# Mutating a nanobody against a BTB/POZ protein from Jimgerdemannia flammicorona

Target BTB/POZ protein: MINNITFNVNGRRWQTTRETVSNYPGTVLYRLINDPRFVGQELTINRDGDLFKYVLGFYRNKGVICVPPCVGGATVQNELVAYGFDGNKIVVTLENEHRLATVFLAP

Starting nanobody (numbered sequentially, like the target): QVQLVESGGGLVQVGGSLRLSCVVSGSVSNLDLLGWYRQAPGKRREMVADIYRFGIEIYAGSVKGRFTISRDNAKKTSYLQMNNVKPEDTGVYYCRLWDGGEYWGQGTQVTVSS

Predicted complex (target, then binder):
């Protein structure tokens, strides 16, 4: 049985699994799916819905994503902090001449 | 001995505005999650808005765009700004704190009249 989860981020809908969100306990998305008081309620997250792709990817890839220059690694870092990741452990590195950024959670 | 005290409830006309406040007192670690819930007669208590320590805001779909939650960590206070209120917003509004344990206020009545 697959636990499909849908997040509404300012009108943009994103699907994932409970397993993916559970990779990082104590973060905002983890708390949202594990609070029984939210069962049956429509909830909306007041953040940029297009940037949520990178937040969800960070969970899915267990703390590593690549961010194109038009978005920027610092922008994604700020989103991850808002979703409850420890900003002191988020590292942004530029990978090449095209300024592709790797954003990862340091041990 | 953590206590949450709501204020600002009362009678408000449809389309009007009201601001609720919740002051947290006692020994708490970091005020991790502050929220507002409401309960209409004969209904379950439902989430209205939550605000996390670092500022992310979550709203029930029914209030998104009309209500705004905020917090002042120095004053240990959360606020719920209710704009463009509707009759279905009538109920008792409860402040909630999650900080390793769950704490509730006594509630404040909001009544929306036409």
């Amino acid at each position: 049985m697959i636990n499909n989860i849908t997040f509404n981020v300012n009108g943009r809908r994103w699907q994932t699994t409970r397993e993916t969100v559970s990779n990082y306990p104590g973060t905002v998305l983890y708390r949202l799916i594990n609070d029984p008081r939210f069962v049956g309620q429509e909830l909306t997250i007041n953040r940029d819905g297009d940037l949520f792709k990178y937040v969800l990817g960070f969970y899915r890839n267990k703390g590593v994503i690549c961010v194109p220059p038009c978005v920027g690694g610092a922008t994604v870092q700020n989103e991850l902090v808002a979703y409850g990741f420890d900003g002191n452990k988020i590292v942004v590195t530029l990978e090449n001449e095209h300024r592709l950024a790797t954003v990862f959670l340091a041990p | 001995q953590v206590q949450l005290v709501e204020s600002g409830g009362g009678l408000v006309q449809v389309g009007g505005s009201l601001r609720l406040s919740c002051v947290v007192s006692g020994s708490v670690s970091n005020l991790d999650l502050l929220g507002w819930y409401r309960q209409a007669p004969g209904k379950r208590r439902e989430m209205v808005a939550d605000i996390y320590r670092f500022g992310i805001e979550i709203y029930a779909g029914s209030v998104k765009g009309r209500f705004t939650i905020s917090r002042d960590n120095a004053k240990k206070t959360s606020y719920l700004q209710m704009n463009n209120v509707k009759p279905e917003d009538t109920g008792v509004y409860y402040c909630r704190l999650w900080d390793g344990g769950e704490y509730w206020g006594q509630g404040t009545q909001v009544t929306v009249s036409s």

All structures and binding effects here came from computational prediction, not from bench experiments.

## Design 1: tryptophan in place of Asp32, arginine in place of Ile56

The predicted consequence of these two nanobody mutations was much weaker binding than the starting reference, with no dependable model of the complex. Asp32, in CDR1, had formed a salt bridge with target Arg31. Ile56, in CDR2, had sat among target Val28, Ile45, Arg47, Ala82 and Tyr83. Losing the bridge could have hurt, as could pushing a positive charge into that mostly nonpolar pocket.

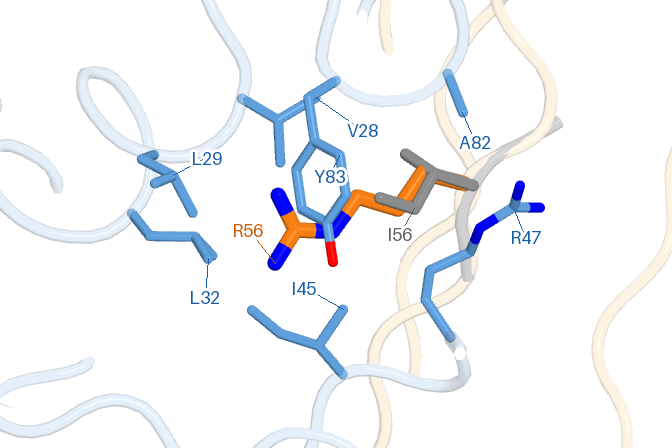
Arginine in place of Ile56, overlaid on the earlier pose near target Val28, Ile45, Arg47 and Tyr83, with the old side chain gray, the new one orange and target residues blue. These views use one predicted model apiece and draw its polar contacts as dashes; some don't hold up in repeat predictions, and the text doesn't count them.

## Design 2: lysine in place of Phe54, proline in place of Glu57

The modelled effect on binding, judged against the reference, was a large reduction, and the nanobody's placement became uncertain. Both positions are in CDR2. Phe54 had only grazed target Val81, whereas Glu57 had hydrogen-bonded to target Asn46, including backbone to backbone. Proline lacks an amide hydrogen and restricts the backbone, making it a plausible culprit, though the lysine was not tested alone.

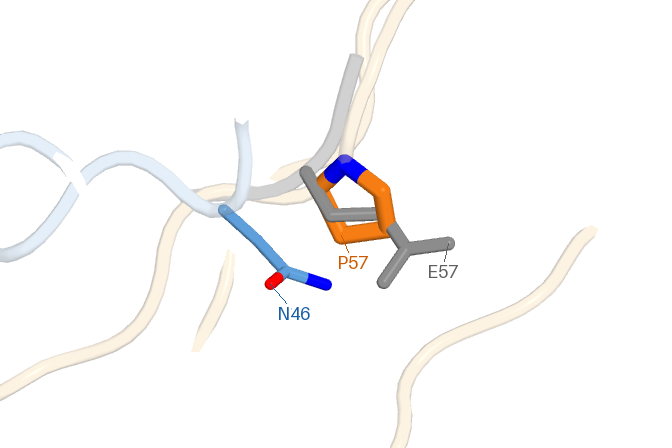
Proline in place of Glu57, overlaid on the earlier pose beside target Asn46.

## Design 3: methionine in place of Tyr59

In this binder, the methionine sharply reduced predicted binding and left no reliable pose. Tyr59, in CDR2, had made a backbone hydrogen bond with Thr44 on a target strand while resting against target Asn46. Methionine has the same backbone groups, so the loss suggested that the flat aromatic side chain helped hold this segment in position.

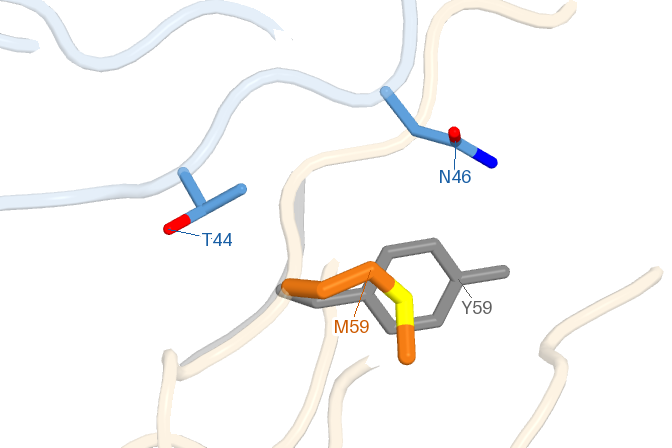
Methionine in place of Tyr59, with target Thr44 and Asn46.

## Design 4: glycine in place of Asp32

Relative to the reference, the glycine variant was expected to bind far worse, and it could not be placed with confidence. This mutation removed the acidic partner of target Arg31 without adding bulk. That pointed to the salt bridge as valuable, although glycine may also have loosened CDR1.

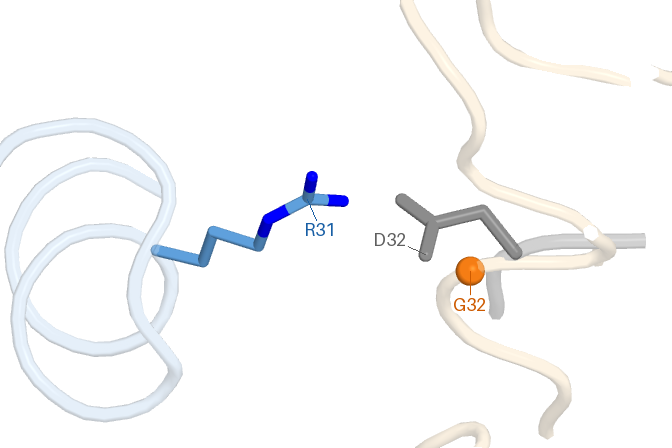
Glycine in place of Asp32, with target Arg31.

## Design 5: glutamine in place of Asp32, glycine in place of Tyr59

The computed consequence was greatly weakened binding, without a trustworthy pose. Glutamine can hydrogen-bond but offers target Arg31 no opposite charge, and glycine leaves no side chain to lie against target Asn46. Both positions had already been sensitive to single mutations, so either could have been responsible.

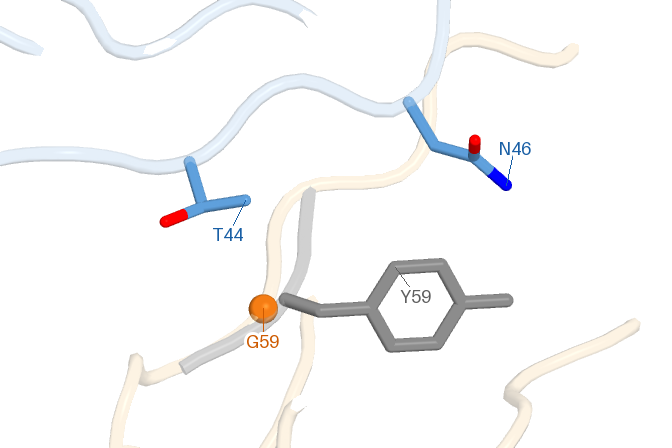
Glycine in place of Tyr59, with target Thr44 and Asn46.

## Design 6: phenylalanine in place of Ile56, tyrosine in place of Glu102

The effect of this pair on predicted binding was a steep drop from the reference, with no convincing complex. Phenylalanine kept position 56 hydrophobic but may have been too big for the space between target Val28 and Tyr83. The tyrosine also removed the charge that Glu102, in CDR3, had paired with target Arg37.

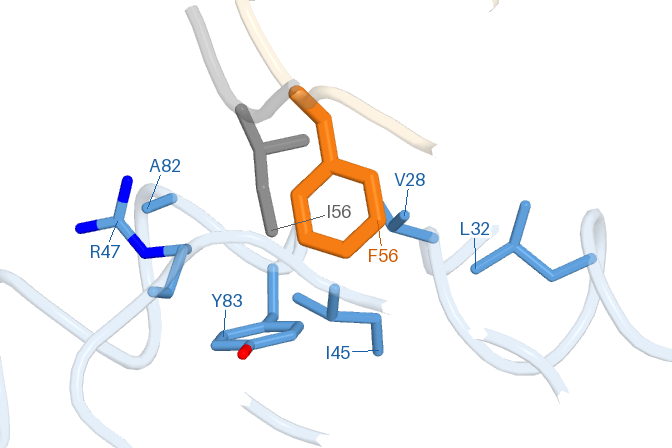
Phenylalanine in place of Ile56, among target Val28, Ile45, Arg47, Ala82 and Tyr83.

## Design 7: tyrosine in place of Ile56, glutamate in place of Ile58

In this binder, the two mutations cut modelled binding severely and left the pose unresolved. Ile58, in CDR2, had leaned on target Leu32 and Ile45, nonpolar neighbours that would do little to compensate a buried carboxylate. Tyrosine may have added crowding in the pocket at position 56.

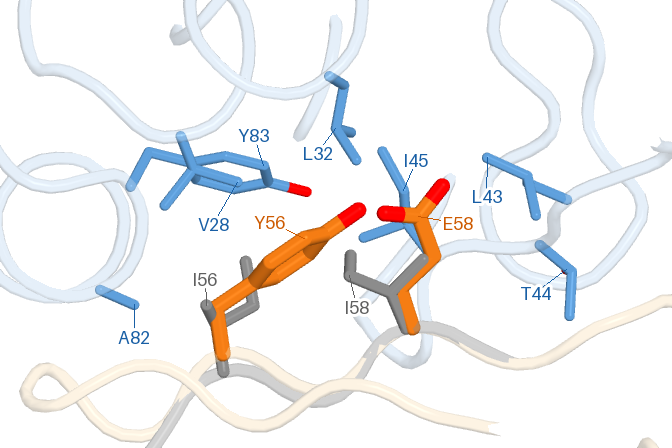
Tyrosine in place of Ile56 and glutamate in place of Ile58, overlaid on the earlier pose near target Val28, Leu32, Ile45 and Tyr83.

## Design 8: tyrosine in place of Asp32, aspartate in place of Glu102

Relative to the reference, this design was predicted to bind far worse, with no credible pose. Aspartate retained a negative charge that could meet target Arg37, whereas tyrosine gave up the one facing target Arg31. Given the glycine result, position 32 was the likelier cause.

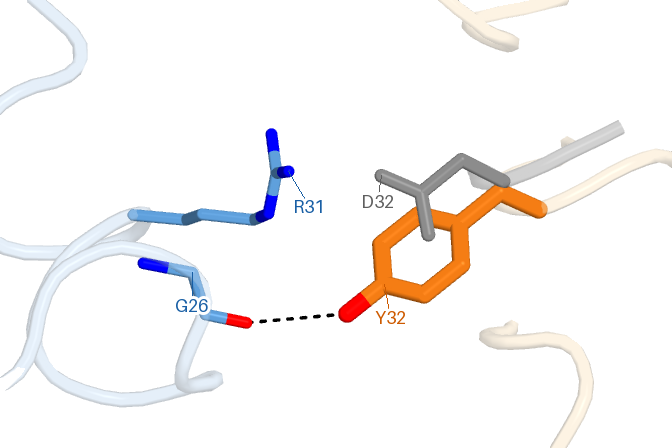
Tyrosine in place of Asp32, with target Gly26 and Arg31.

## Design 9: valine in place of Ile56

The predicted consequence was strengthened binding, and this design became the reference. Valine, one carbon smaller, no longer reached target Ile45 but still met target Val28, Arg47, Ala82 and Tyr83.

Elsewhere, the nanobody's Tyr37 gained a hydrogen bond and its Asp50 a salt bridge, both to target Arg37, while its Tyr52 reached target Leu32. Hydrogen bonds from nanobody Met47 to target Gln41 and from nanobody Gly61 to target Glu42 disappeared, as did the bridge between nanobody Arg96 and target Asp35. The smaller side chain may have let the interface settle more comfortably, but these mixed changes did not fully explain the gain.

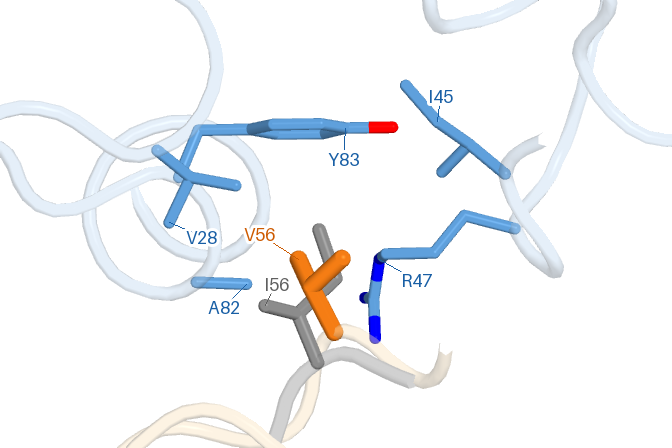
Valine in place of Ile56, with target Val28, Ile45, Arg47, Ala82 and Tyr83.

## Design 10: aspartate in place of Phe54

The computed effect on binding, judged against the Val56 reference, was a large reduction, and no pose was reliable. In that reference, Phe54 lay against target Val81 and Ala82. A charged group was probably a poor match for this nonpolar edge.

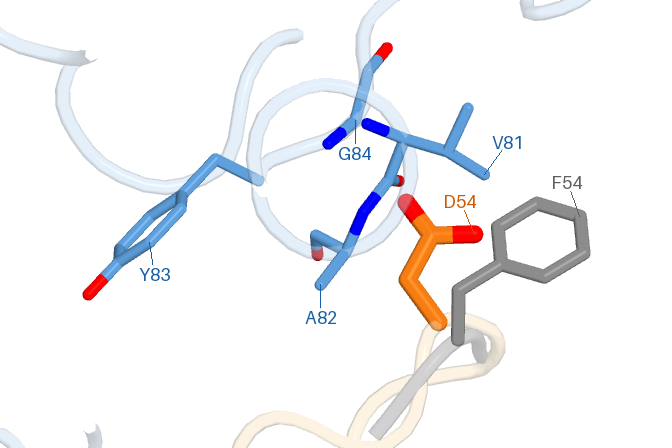
Aspartate in place of Phe54, overlaid on the earlier pose near target Val81 and Ala82.

## Design 11: asparagine in place of Tyr52

In this binder, asparagine strongly reduced expected binding and left the docking uncertain. Tyr52, in CDR2, had covered the target's helical residues Val28, Arg31 and Leu32. A short polar amide presumably could not replace the broad ring on that surface.

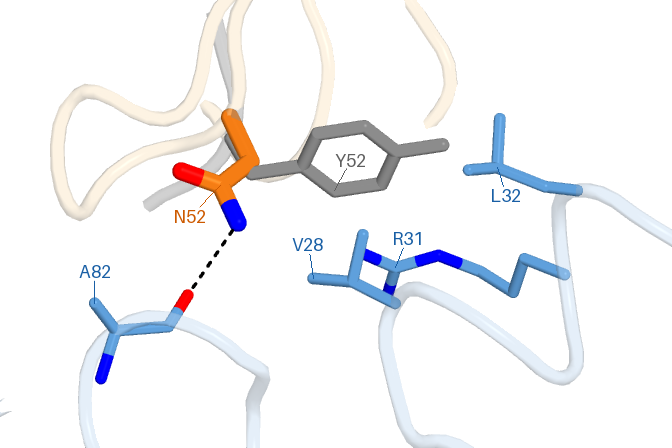
Asparagine in place of Tyr52, with target Val28, Arg31 and Leu32.

## Design 12: glycine in place of Phe54, phenylalanine in place of Ile58

Relative to the reference, this pair was modelled as binding far worse, without a dependable pose. Glycine removed the ring beside target Val81 and Ala82, while phenylalanine put a rigid, larger group where isoleucine had met target Leu32 and Ile45. Crowding at position 58 was plausible, but this design could not separate the two mutations.

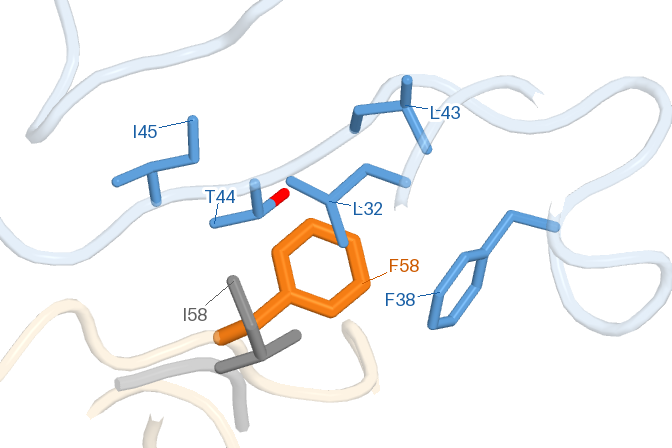
Phenylalanine in place of Ile58, with target Leu32, Phe38, Leu43 and Ile45.

## Design 13: tyrosine in place of Asp50, glutamine in place of Gly55

The predicted consequence of these CDR2 mutations was weakened binding. Tyr50 traded the aspartate's salt bridge with target Arg37 for contact with target Leu32 and a hydrogen bond to target Asp35. Where glycine had only brushed target Arg47, Gln55 made a backbone hydrogen bond to it and touched target Ala82.

The pose shifted, however. Nanobody Tyr37 switched its hydrogen bond from target Arg37 to Asp35, and nanobody Arg45 met target Arg37. Nanobody Asp32 and Tyr52 both lost hold of target Arg31, which may have outweighed the new contacts.

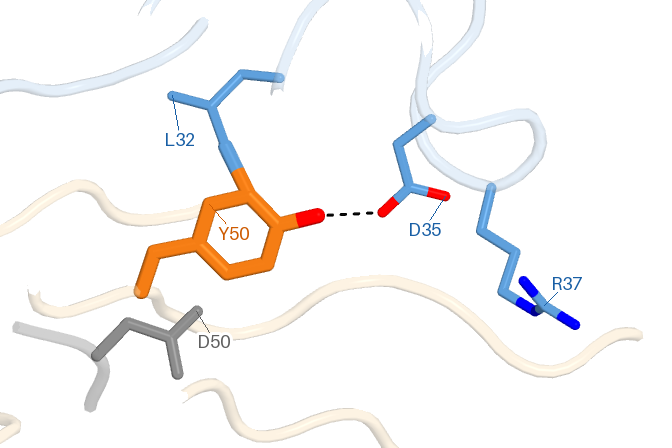
Tyrosine in place of Asp50, with target Leu32, Asp35 and Arg37.

## Design 14: threonine in place of Asp32, threonine in place of Gly55

The modelled effect on binding was a large reduction from the reference, with no convincing placement. Once again, target Arg31 lost its acidic partner. A branched side chain at position 55, next to target Arg47, might also have strained the loop.

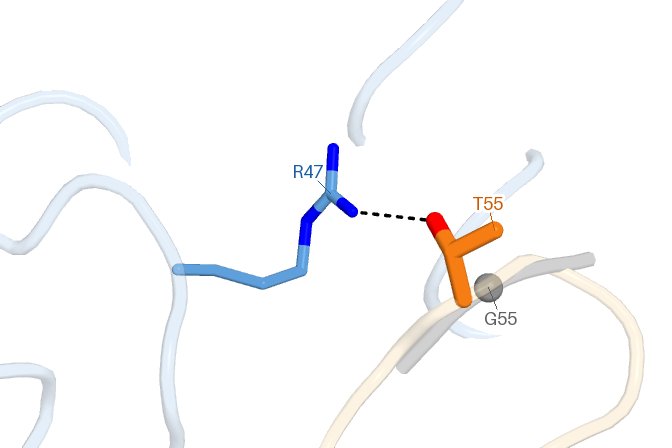
Threonine in place of Gly55, with target Arg47.

## Design 15: phenylalanine in place of Tyr52, glycine in place of Phe54

In this binder, the pair greatly boosted predicted binding, and both mutations joined Val56 in the new reference. Phe52 kept the tyrosine's contacts with target Val28, Arg31 and Leu32 and added target Phe38. Gly54 left target Val81 and only skimmed target Ala82.

Nanobody Leu33 and Asp50 also met target Phe38, and the backbone bond from nanobody Gly61 to target Glu42 returned, although nanobody Tyr37 and Asp50 lost their polar links to target Arg37. Dropping the hydroxyl may have allowed a closer nonpolar fit, but neither mutation was tested alone. Glycine's presence here made Phe58 the stronger suspect in design 12.

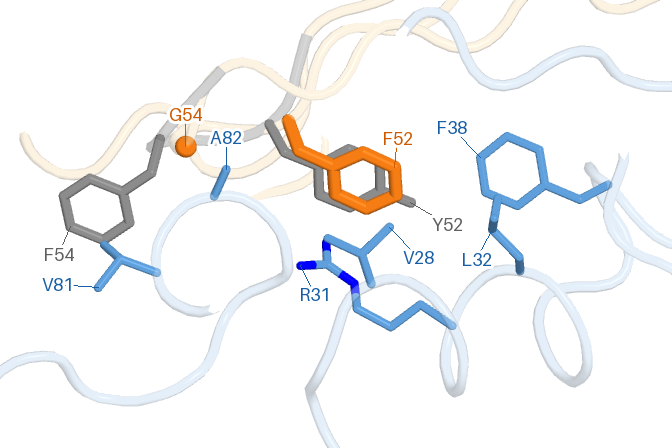
Phenylalanine in place of Tyr52 and glycine in place of Phe54, with target Val28, Arg31, Leu32, Phe38, Val81 and Ala82.

## Design 16: valine in place of Ile58, aspartate in place of Glu102

Relative to the reference, this design was expected to bind better, so both mutations were carried forward. Val58 stayed against target Leu32 and Ile45 but gave up the contact isoleucine had been making with target Leu43. Asp102 preserved the salt bridge to target Arg37. Each side chain became shorter while keeping its chemistry, and the contacts did not reveal why that helped.

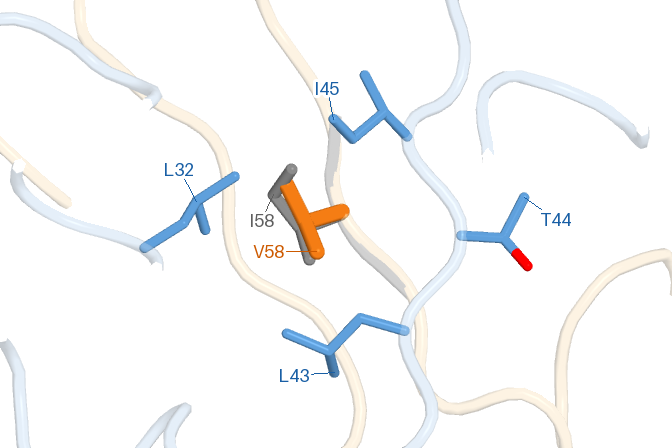
Valine in place of Ile58, with target Leu32, Leu43 and Ile45.

## Design 17: serine in place of Tyr59, leucine in place of Asp102

The computed consequence was much weaker binding than the reference. Ser59 kept the backbone bond to target Thr44 and hydrogen-bonded to target Asn46, which nanobody Glu57 now also leaned against. Leu102 lost the salt bridge and hardly reached target Arg37.

Nanobody Tyr37 and Trp104 also came away from that arginine, and nanobody Arg96 lost its bridge to target Asp35. The acid at position 102 may have anchored this whole patch, though losing the ring at position 59 could also have been costly.

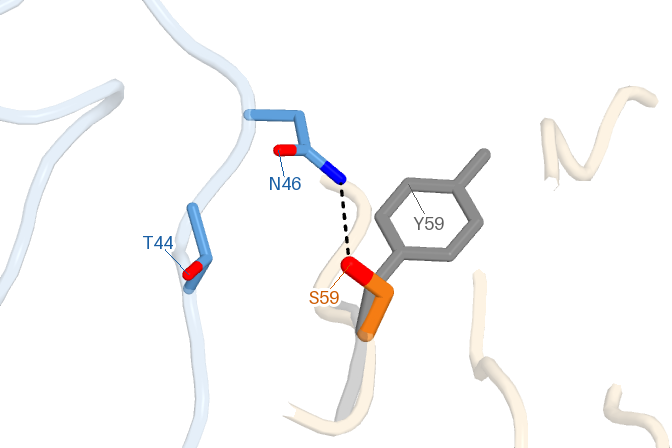
Serine in place of Tyr59, with target Thr44 and Asn46.

## Design 18: tyrosine in place of Phe52, isoleucine in place of Val58

The effect of these reversions on predicted binding was a large reduction from the reference. Ile58 touched target Leu32 and Ile45, just as valine had. Tyr52 kept target Val28 and Arg31 but lost target Leu32 and Phe38. Nanobody Leu33 and Asp50 also left target Phe38, and the bond from nanobody Gly61 to target Glu42 broke. Those contacts had coexisted with Ile58 in design 15, so the restored hydroxyl was the likelier cause.

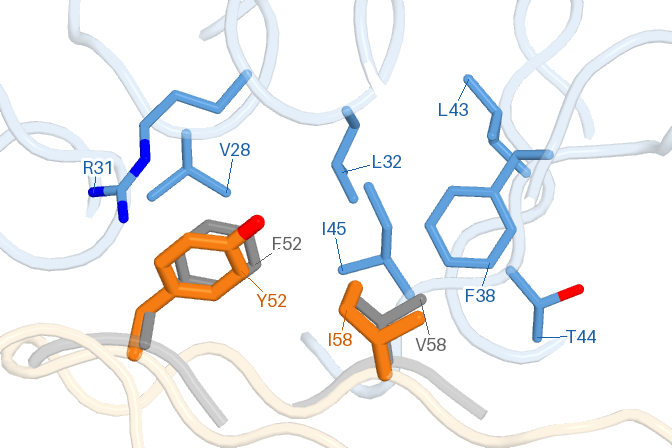
Tyrosine in place of Phe52 and isoleucine in place of Val58, with target Val28, Arg31, Leu32, Phe38 and Ile45.

## Design 19: tyrosine in place of Gly55, glutamate in place of Val56

In this binder, the pair drastically reduced modelled binding and left no trustworthy pose. Despite the nearby target Arg47, glutamate was probably ill suited to the nonpolar space valine had filled between target Val28, Ala82 and Tyr83. Tyrosine also added bulk where glycine had scarcely met the target.

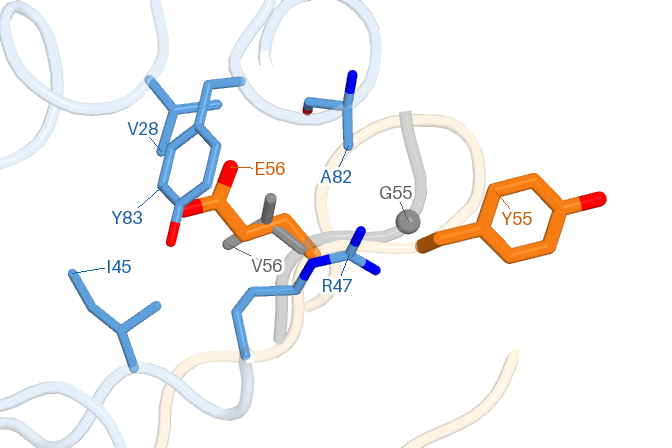
Glutamate in place of Val56 and tyrosine in place of Gly55, overlaid on the earlier pose near target Val28, Arg47, Ala82 and Tyr83.

## The best design and what this target wants

Design 16 was the best overall, carrying Phe52, Gly54, Val56, Val58 and Asp102. It was predicted to bind far better than the starting nanobody, with a confidently modelled interface.

Final sequence: QVQLVESGGGLVQVGGSLRLSCVVSGSVSNLDLLGWYRQAPGKRREMVADIFRGGVEVYAGSVKGRFTISRDNAKKTSYLQMNNVKPEDTGVYYCRLWDGGDYWGQGTQVTVSS

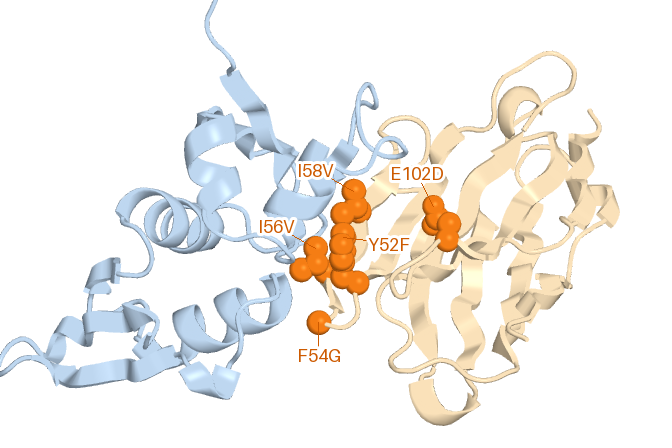
The whole final complex, with the target pale blue, the nanobody pale orange and side chains that differ from the start shown as orange spheres.

The predictions favored a compact, nonpolar CDR2 face. Position 52 did best as phenylalanine, spanning target Val28, Arg31, Leu32 and Phe38. Small branched side chains suited position 56, in the pocket by target Ala82 and Tyr83, and position 58, against target Leu32 and Ile45. Position 54 could do without its ring, and glycine remained at position 55.

Around that face, they favored an acid for each of two target arginines: Asp32 for Arg31, and aspartate or glutamate at position 102 for Arg37, which nanobody Tyr37 and Trp104 also contacted. Nanobody Glu57, Tyr59 and Gly61 supplied backbone hydrogen bonds to target Asn46, Thr44 and Glu42, and every design that replaced Tyr59 fared much worse.

The predictions argued against removing either acid, adding charge at position 54, or putting charged or aromatic residues at positions 56 and 58. Proline at position 57 and side chains at position 55 also looked risky. Many of these warnings came from paired mutations, so the firmest were those isolated by single changes, at positions 32, 52, 54 and 59.